# Fitting a helical minibinder to an aromatic patch flanked by arginines

The site on this bacterial DUF5069 domain-containing protein posed a problem of mixed chemistry. Its tryptophans, phenylalanines and small aliphatic residues offered a largely helical surface to bury, but arginines stood nearby. A binder had to cover the greasy patch while accommodating those positive charges.

Target sequence: MDLRTSRPRSPYATVGGIRFLPRTIDKMRAHLSGTAGDYVAHTGASRTIFRLFGISSGTFEEIVKANQTDEEILVALMGVKKLTPAEIDRFSNGLFMRVACWWLRNDCDPS

Starting binder, 79 residues: NKPRKDFDGLDPVEHILFKIVLILAYFAMNTTDIETKITLLKIMIEILKFLVRYDPGNEKFKELLSDVRRELREAEEEQ

The two are predicted to dock like this:
């Protein structure tokens, strides 16, 4: 992913029902490739994903580095902390996520 | 250039105040103390009320104000 010339996925997008996770993965993949441009993978709104799973940004980086697909990354994250459907819904549809997604609504890949 | 592509379309006043709303939302949704949550939601409401008056054409501020008021009502019912 080269975020110097493209945008990450929508903040509204989900993997396993977890909103913001696709965008967070895109930013970390670009960081690992040295192509993040102005995007920051270890701080900012991405921290909400790290907090959800109770991990550091460095642990998230290692998980993304070790896994090829979004689904494999999700399996690894769930291996660290298993989230119930209720926890996923509360996170993805909660007040913070609604505010954050609106904040970032136009800074994404239009597809 | 700052912050890095994390926001769009706000003047400097709106940018600062909305950033505060975002931070307050984070803490309100992560606190276990119901009185703290209620306080944070009330602060968010006052900021959003200002934003609605300041930029009445931005319908999202009105939408968020309604959302936060609903969250406050729910929190007060659990108290």
């Amino acid at each position: 992913m080269d975020l110097r010339t493209s945008r990450p996925r929508s903040p509204y997008a989900t993997v396993g029902g977890i909103r913001f996770l696709p965008r967070t993965i895109d930013k970390m993949r670009a960081h690992l490739s040295g192509t993040a441009g102005d995007y920051v993978a270890h701080t900012g709104a991405s921290r909400t994903i790290f907090r959800l799973f109770g991990i550091s940004s460095g642990t998230f980086e290692e998980i993304v580095k070790a896994n090829q697909t979004d689904e494999e990354i999700l399996v690894a994250l769930m291996g660290v902390k298993k989230l119930t459907p209720a926890e996923i819904d509360r996170f993805s549809n909660g007040l913070f996520m609604r505010v954050a997604c609106w904040w970032l609504r136009n800074d994404c890949d239009p597809s | 250039n700052k912050p890095r592509k994390d926001f769009d379309g706000l003047d400097p006043v709106e940018h600062i105040l909305f950033k505060i709303v975002l931070i307050l939302a984070y803490f309100a949704m992560n606190t276990t103390d119901i009185e703290t949550k209620i306080t944070l939601l009330k602060i968010m409401i006052e900021i959003l009320k200002f934003l609605v008056r300041y930029d009445p054409g931005n319908e999202k501020f009105k939408e968020l104000l309604s959302d936060v008021r609903r969250e406050l009502r729910e929190a007060e019912e659990e108290q």

The starting minibinder laid F18, L22, A25 and Y26 of helix 1 across a patch formed by target F96, V99, A100, W102 and W103, while helix 3 ran past target L95, R98 and W102. Each mutant was made from the incumbent, the best design so far, and compared with it. All structures and outcomes here were computed, and none was measured in an assay.

## 1. Y26->M and K60->R

Y26->M with K60->R was predicted to weaken binding greatly. Binder Y26 in helix 1 had packed against target F96, and K60 in helix 3 against target W102, but the mutant had no reliable pose. Losing an aromatic partner for F96 may have hurt, although either mutation could have been responsible.

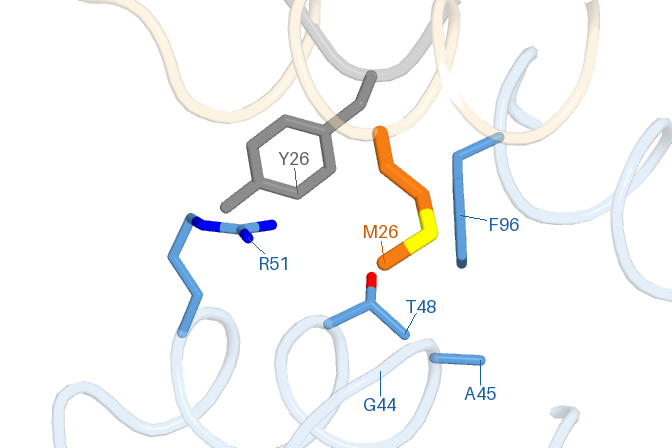
Y26->M near target T48, R51 and F96, with the old side chain in gray, the new one in orange and target residues in blue. Each close-up shows one of several predicted models, with close polar atoms joined by dashes; the text goes by what most predictions agree on, which may be fewer bonds.

## 2. D6->P and L64->N

Given D6->P and L64->N, the mutant was expected to bind far less well than the incumbent. Binder D6, in the N-terminal loop, had made no steady contact, and L64 in helix 3 had only grazed target V99. No convincing complex emerged. Proline may have constrained the loop, or asparagine may have been too polar beside the valine.

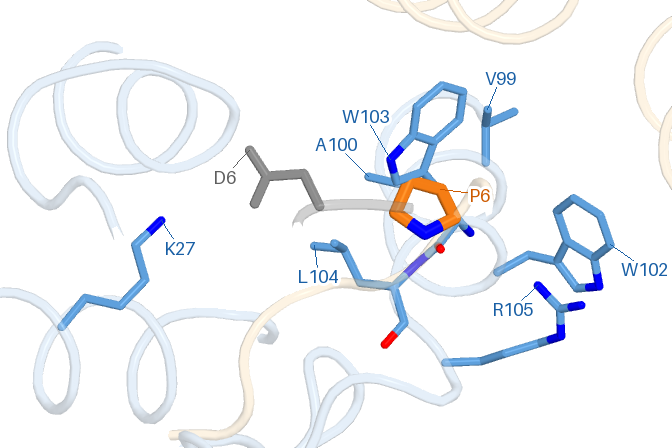
D6->P with target W102, W103 and R105, the mutant laid onto the earlier design's pose.

## 3. E71->R

With E71->R alone, the mutant fell far behind the incumbent in predicted binding. The binder's helix 3 glutamate had rested on target L95, whereas the arginine mutant could not be docked with confidence. Giving up an acid near target R90 and R98 was plausibly costly, especially for a positive charge.

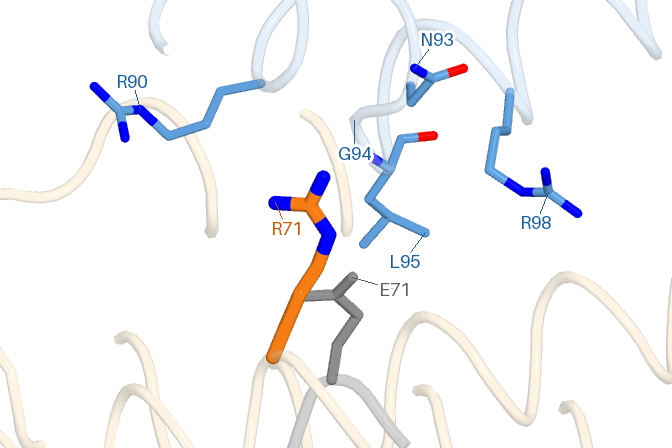
E71->R beside target R90, L95 and R98.

## 4. F61->P and E71->I

F61->P with E71->I sharply weakened modelled binding. These helix 3 residues had packed on target W102 and L95, respectively, and the mutant's placement was uncertain. Proline removed an aromatic ring and probably disturbed the helix, so the result said little about isoleucine, which again removed the acid at 71.

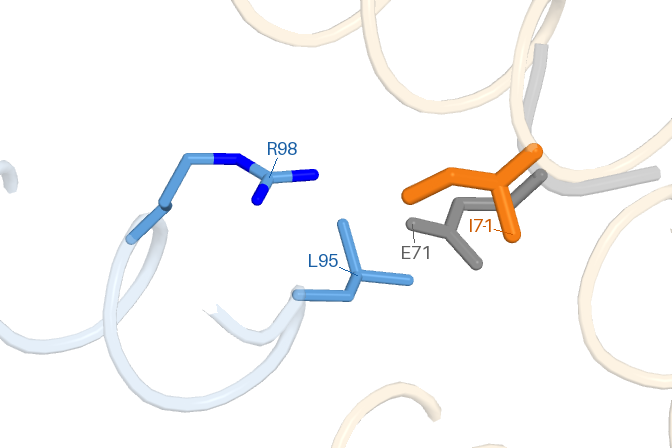
E71->I beside target L95 and R98.

## 5. R4->F and L41->F

Carrying R4->F and L41->F, the mutant was expected to fall well short of the incumbent. Binder R4 in the loop had only brushed target Y39, as had L41 in helix 2 with target L95. The mutant found no dependable pose, a loss that such marginal contacts did not explain.

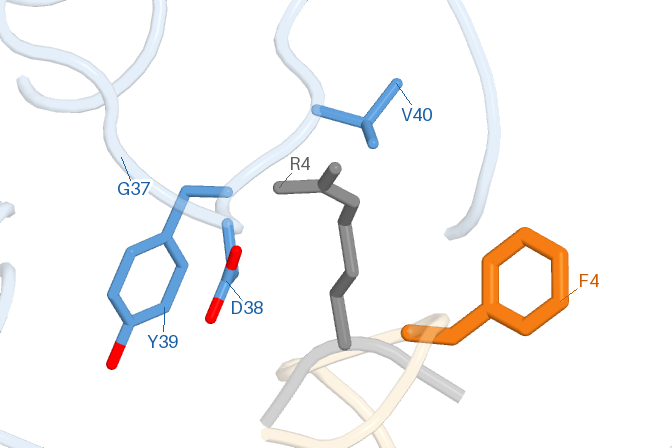
R4->F near target D38, Y39 and V40.

## 6. A25->K and L64->F

The pair A25->K and L64->F underperformed the incumbent by a wide margin in predicted binding. Binder A25 had sat against target F96, with L64 just reaching target V99, and no trustworthy pose remained. A long, charged lysine probably suited the alanine's hydrophobic surroundings poorly, though the phenylalanine could also have crowded the interface.

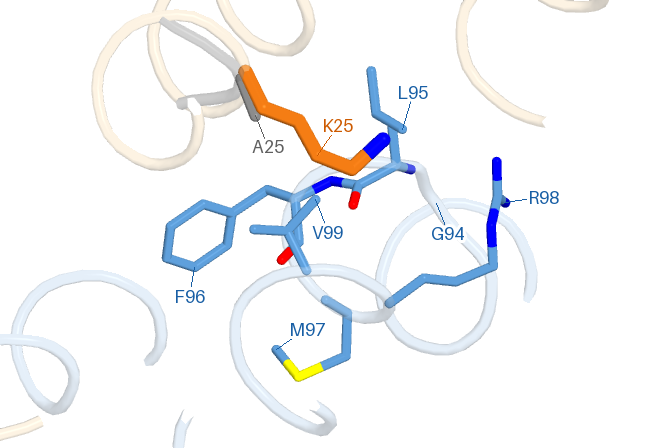
A25->K with target L95, F96 and V99, the mutant laid onto the earlier design's pose.

## 7. R4->K and N58->D

R4->K with N58->D was predicted to weaken binding. Both binder residues lay in loops, R4 at the fringe of target Y39 and N58 at the fringe of target W102. One mutation kept a positive charge and the other added a negative one. The pose became uncertain, for no reason evident in the contacts.

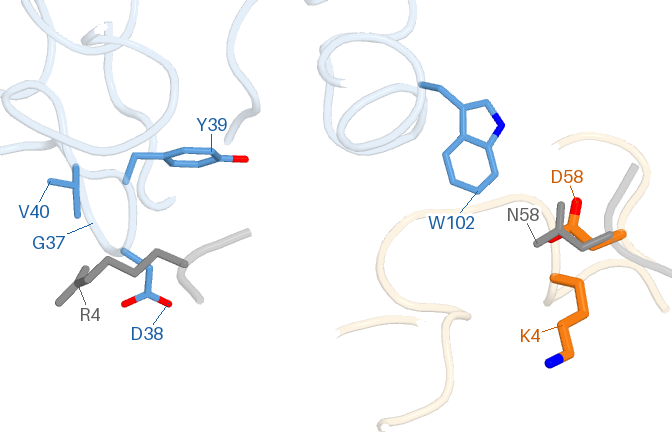
R4->K and N58->D with target Y39 and W102, the mutant laid onto the earlier design's pose.

## 8. M29->Y

Given M29->Y, the mutant was expected to surpass the incumbent in binding. The methionine in binder helix 1 had packed on target L95. Tyrosine instead packed against target R90, F91 and F96 and hydrogen-bonded to R90. A ring with a polar tip seemed well suited to this boundary between aromatic and charged residues. The mutant became the incumbent.

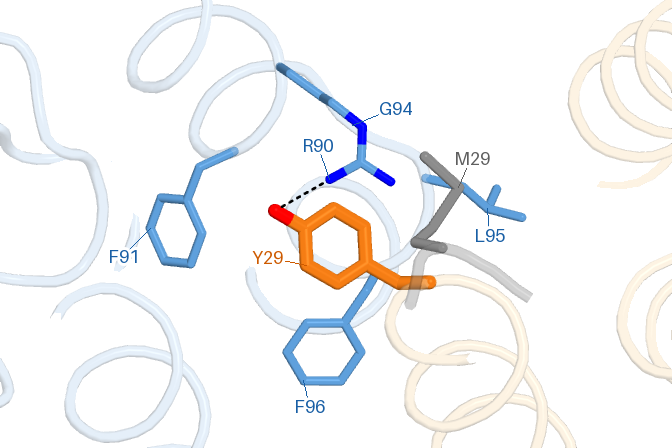
M29->Y among target R90, F91, L95 and F96.

## 9. L22->H

With L22->H, predicted binding dropped far below the incumbent's. Binder L22 had occupied the middle of the patch, touching target F96, V99, A100 and W103. Histidine left no credible pose, probably because its polar ring would have been buried without a good hydrogen-bonding partner.

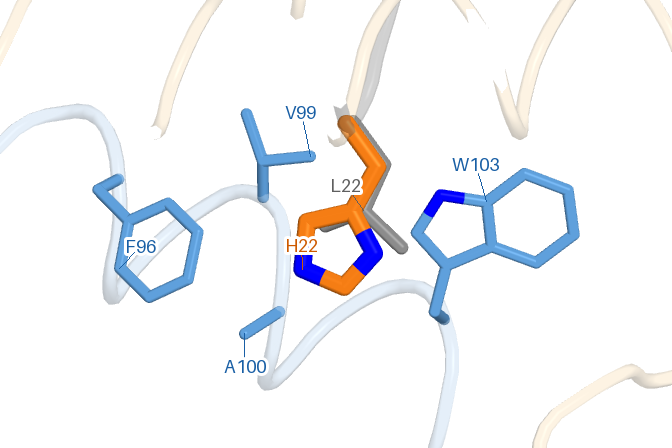
L22->H amid target F96, V99, A100 and W103.

## 10. K60->E

K60->E greatly weakened computed binding. The binder's lysine had lain against target W102, and the glutamate mutant had no well-defined pose. A lysine can offer an indole ring both its aliphatic chain and its charge, but that contact alone did not establish why the reversal cost so much in this background.

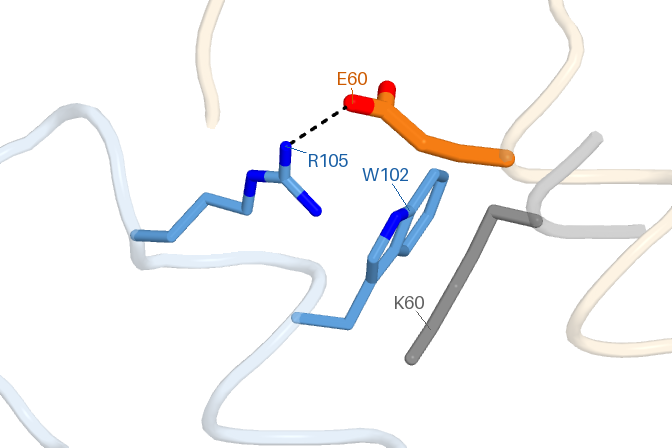
K60->E near target W102 and R105.

## 11. N58->D and K60->R

Given N58->D and K60->R, the mutant was expected to trail the incumbent badly. Binder N58 had skimmed target W102 and K60 had packed on it, but the new complex could not be placed reliably. Keeping a positive charge at 60 was not enough here. Neither mutation had been tried alone, so the blame could not be divided.

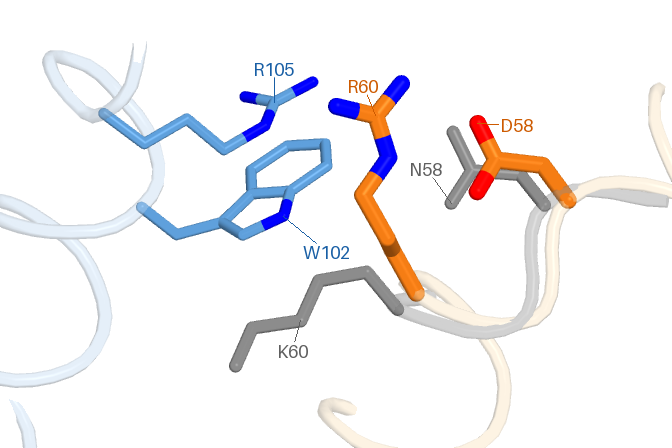
K60->R and N58->D near target W102 and R105, the mutant laid onto the earlier design's pose.

## 12. L22->H and F61->M

The combination of L22->H and F61->M came out far below the incumbent in modelled binding. It replaced the binder's central leucine and the phenylalanine against target W102, leaving no convincing pose. Histidine had been enough to do this alone, so little could be learned about methionine at 61.

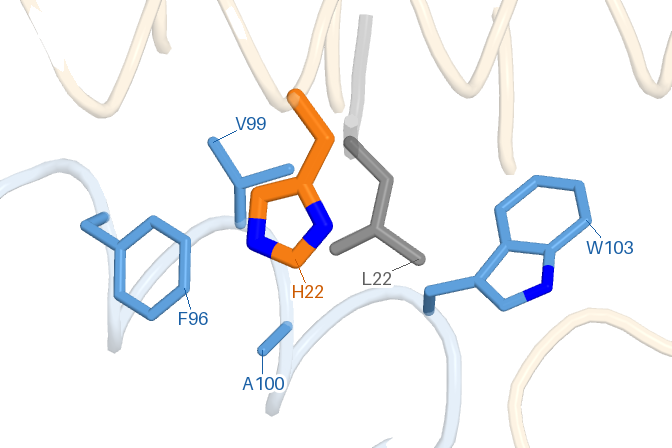
L22->H against target F96, V99, A100 and W103.

## 13. K60->Q

K60->Q was predicted to weaken binding severely. Neutral glutamine replaced the binder lysine lying on target W102, and the pose was again uncertain. An added negative charge was therefore unlikely to be the whole explanation for the earlier glutamate result. This incumbent seemed sensitive to change at 60.

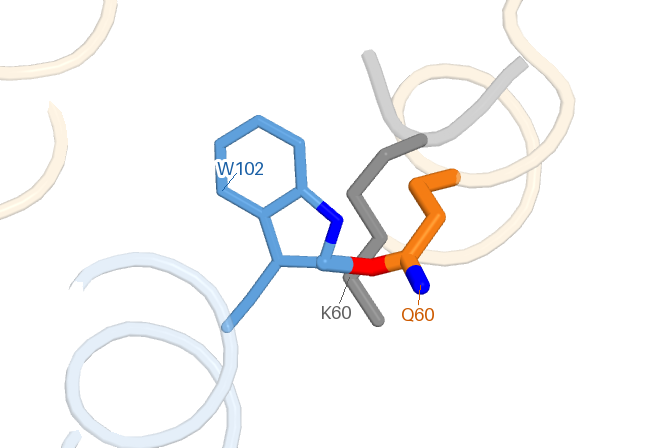
K60->Q beside target W102.

## 14. F7->M and V68->T

Given F7->M and V68->T, the mutant was expected to bind better than the incumbent. Binder F7 had touched target W103 at the start but had no steady contact by this stage, and methionine just reached target N106. In helix 3, T68 kept the valine's packing on target L95, consistent with their similar shapes, while binder L64 now packed on target V99. These modest shifts did not reveal which mutation helped. Both were carried forward.

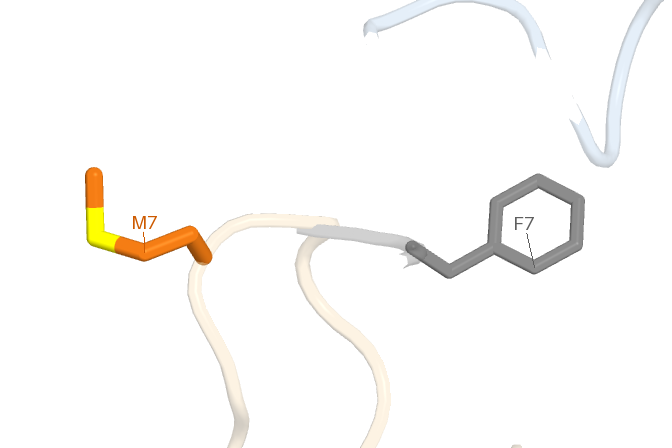
F7->M, with the old binder laid onto the new pose and no target residue close enough to be drawn.

## 15. N30->M and K60->E

With N30->M and K60->E, the mutant far outperformed the incumbent in predicted binding. Binder N30 had packed on and hydrogen-bonded to target R51, and M30 kept the packing with a backbone hydrogen bond. E60 still lay on target W102 but also formed a salt bridge with target R98.

Elsewhere, binder A25 gained packing on target V99, Y29 on T48, and L64 on R98. Binder D67 stopped packing on R98, and binder R70 no longer held its like charge close to it. Better charge pairing around R98 plausibly contributed. Yet K60->E had fared very poorly alone, so its effect apparently depended on M30, on the preceding pair of mutations, or on both. This mutant became the incumbent.

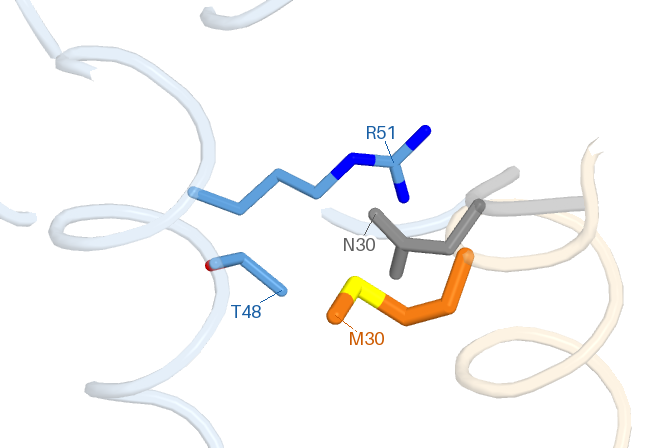
N30->M beside target T48 and R51.

## 16. D8->L and K19->H

D8->L with K19->H left predicted binding essentially unchanged. In the binder's loop, L8 kept the backbone hydrogen bond to target R105 but traded the aspartate's hydrogen bond to N106 for packing on W103. H19 in helix 1 packed on target W103, as lysine had. Binder Y29 exchanged target F96 for R51, and M30 gained T48. Gains and losses may have cancelled, and the incumbent stayed.

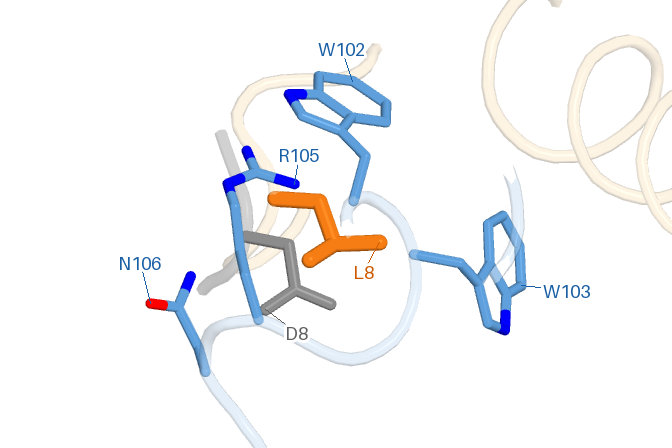
D8->L near target W102, W103, R105 and N106.

## 17. E63->Y

Given E63->Y, the mutant was expected to bind about as well as the incumbent. The binder's helix 3 glutamate had formed a salt bridge with target R98, which tyrosine only grazed. That bridge seemed dispensable, perhaps because binder E60 and D67 were also available to pair with the arginine. The mutation was not kept.

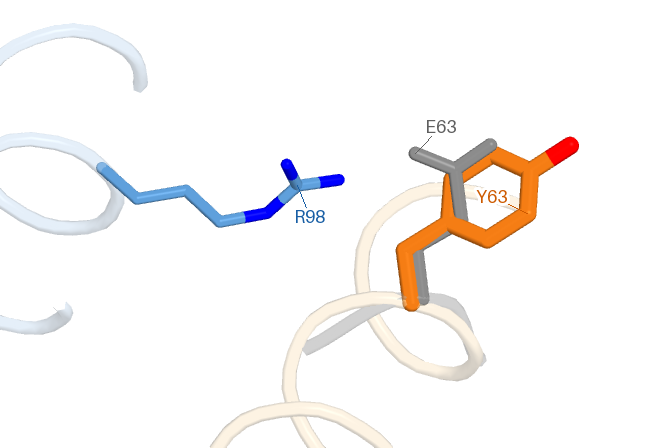
E63->Y beside target R98.

## The resulting design and the target's preferences

The best design was mutant 15, carrying F7->M, M29->Y, N30->M, K60->E and V68->T. It had a confidently modelled interface and was predicted to bind far better than the starting design.

Final binder: NKPRKDMDGLDPVEHILFKIVLILAYFAYMTTDIETKITLLKIMIEILKFLVRYDPGNEEFKELLSDTRRELREAEEEQ

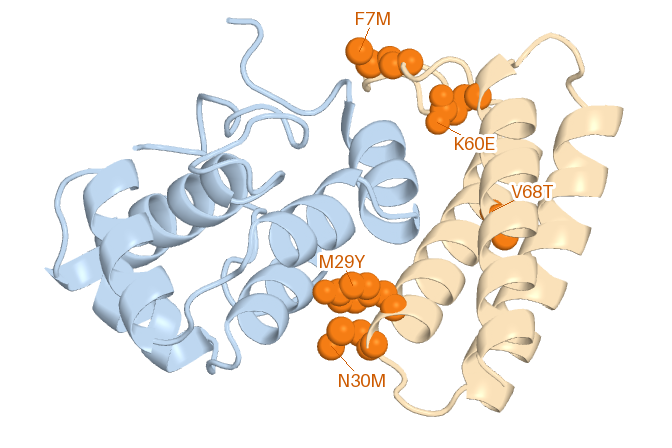
The final complex, with the target in pale blue, the binder in pale orange and side chains that differ from the start as orange spheres.

The predictions favored a hydrophobic face on binder helix 1, with F18, L22, A25 and Y26 covering target F96, V99, A100, W102 and W103. Nonpolar leucine at 22 was strongly preferred to histidine, and tyrosine at 29, reaching target F91 and F96, was the only improvement traced to a single mutation. Methionine at 30 lay against target R51, though its contribution was never isolated.

On helix 3, they favored F61 against target W102, L64 against V99, T68 and E71 against L95, and acidic side chains around R98. Among those acids, E63 was replaceable, while E60 was favored only alongside other mutations. Binder positions 8 and 19 tolerated a joint change.

The clearest things to avoid were a polar ring at 22, arginine at 71, and a lone change to glutamate or glutamine at 60 in the earlier background. Proline in helix 3, lysine at 25 and loss of the ring at 26 also looked unfavorable, although each was tested only in a pair.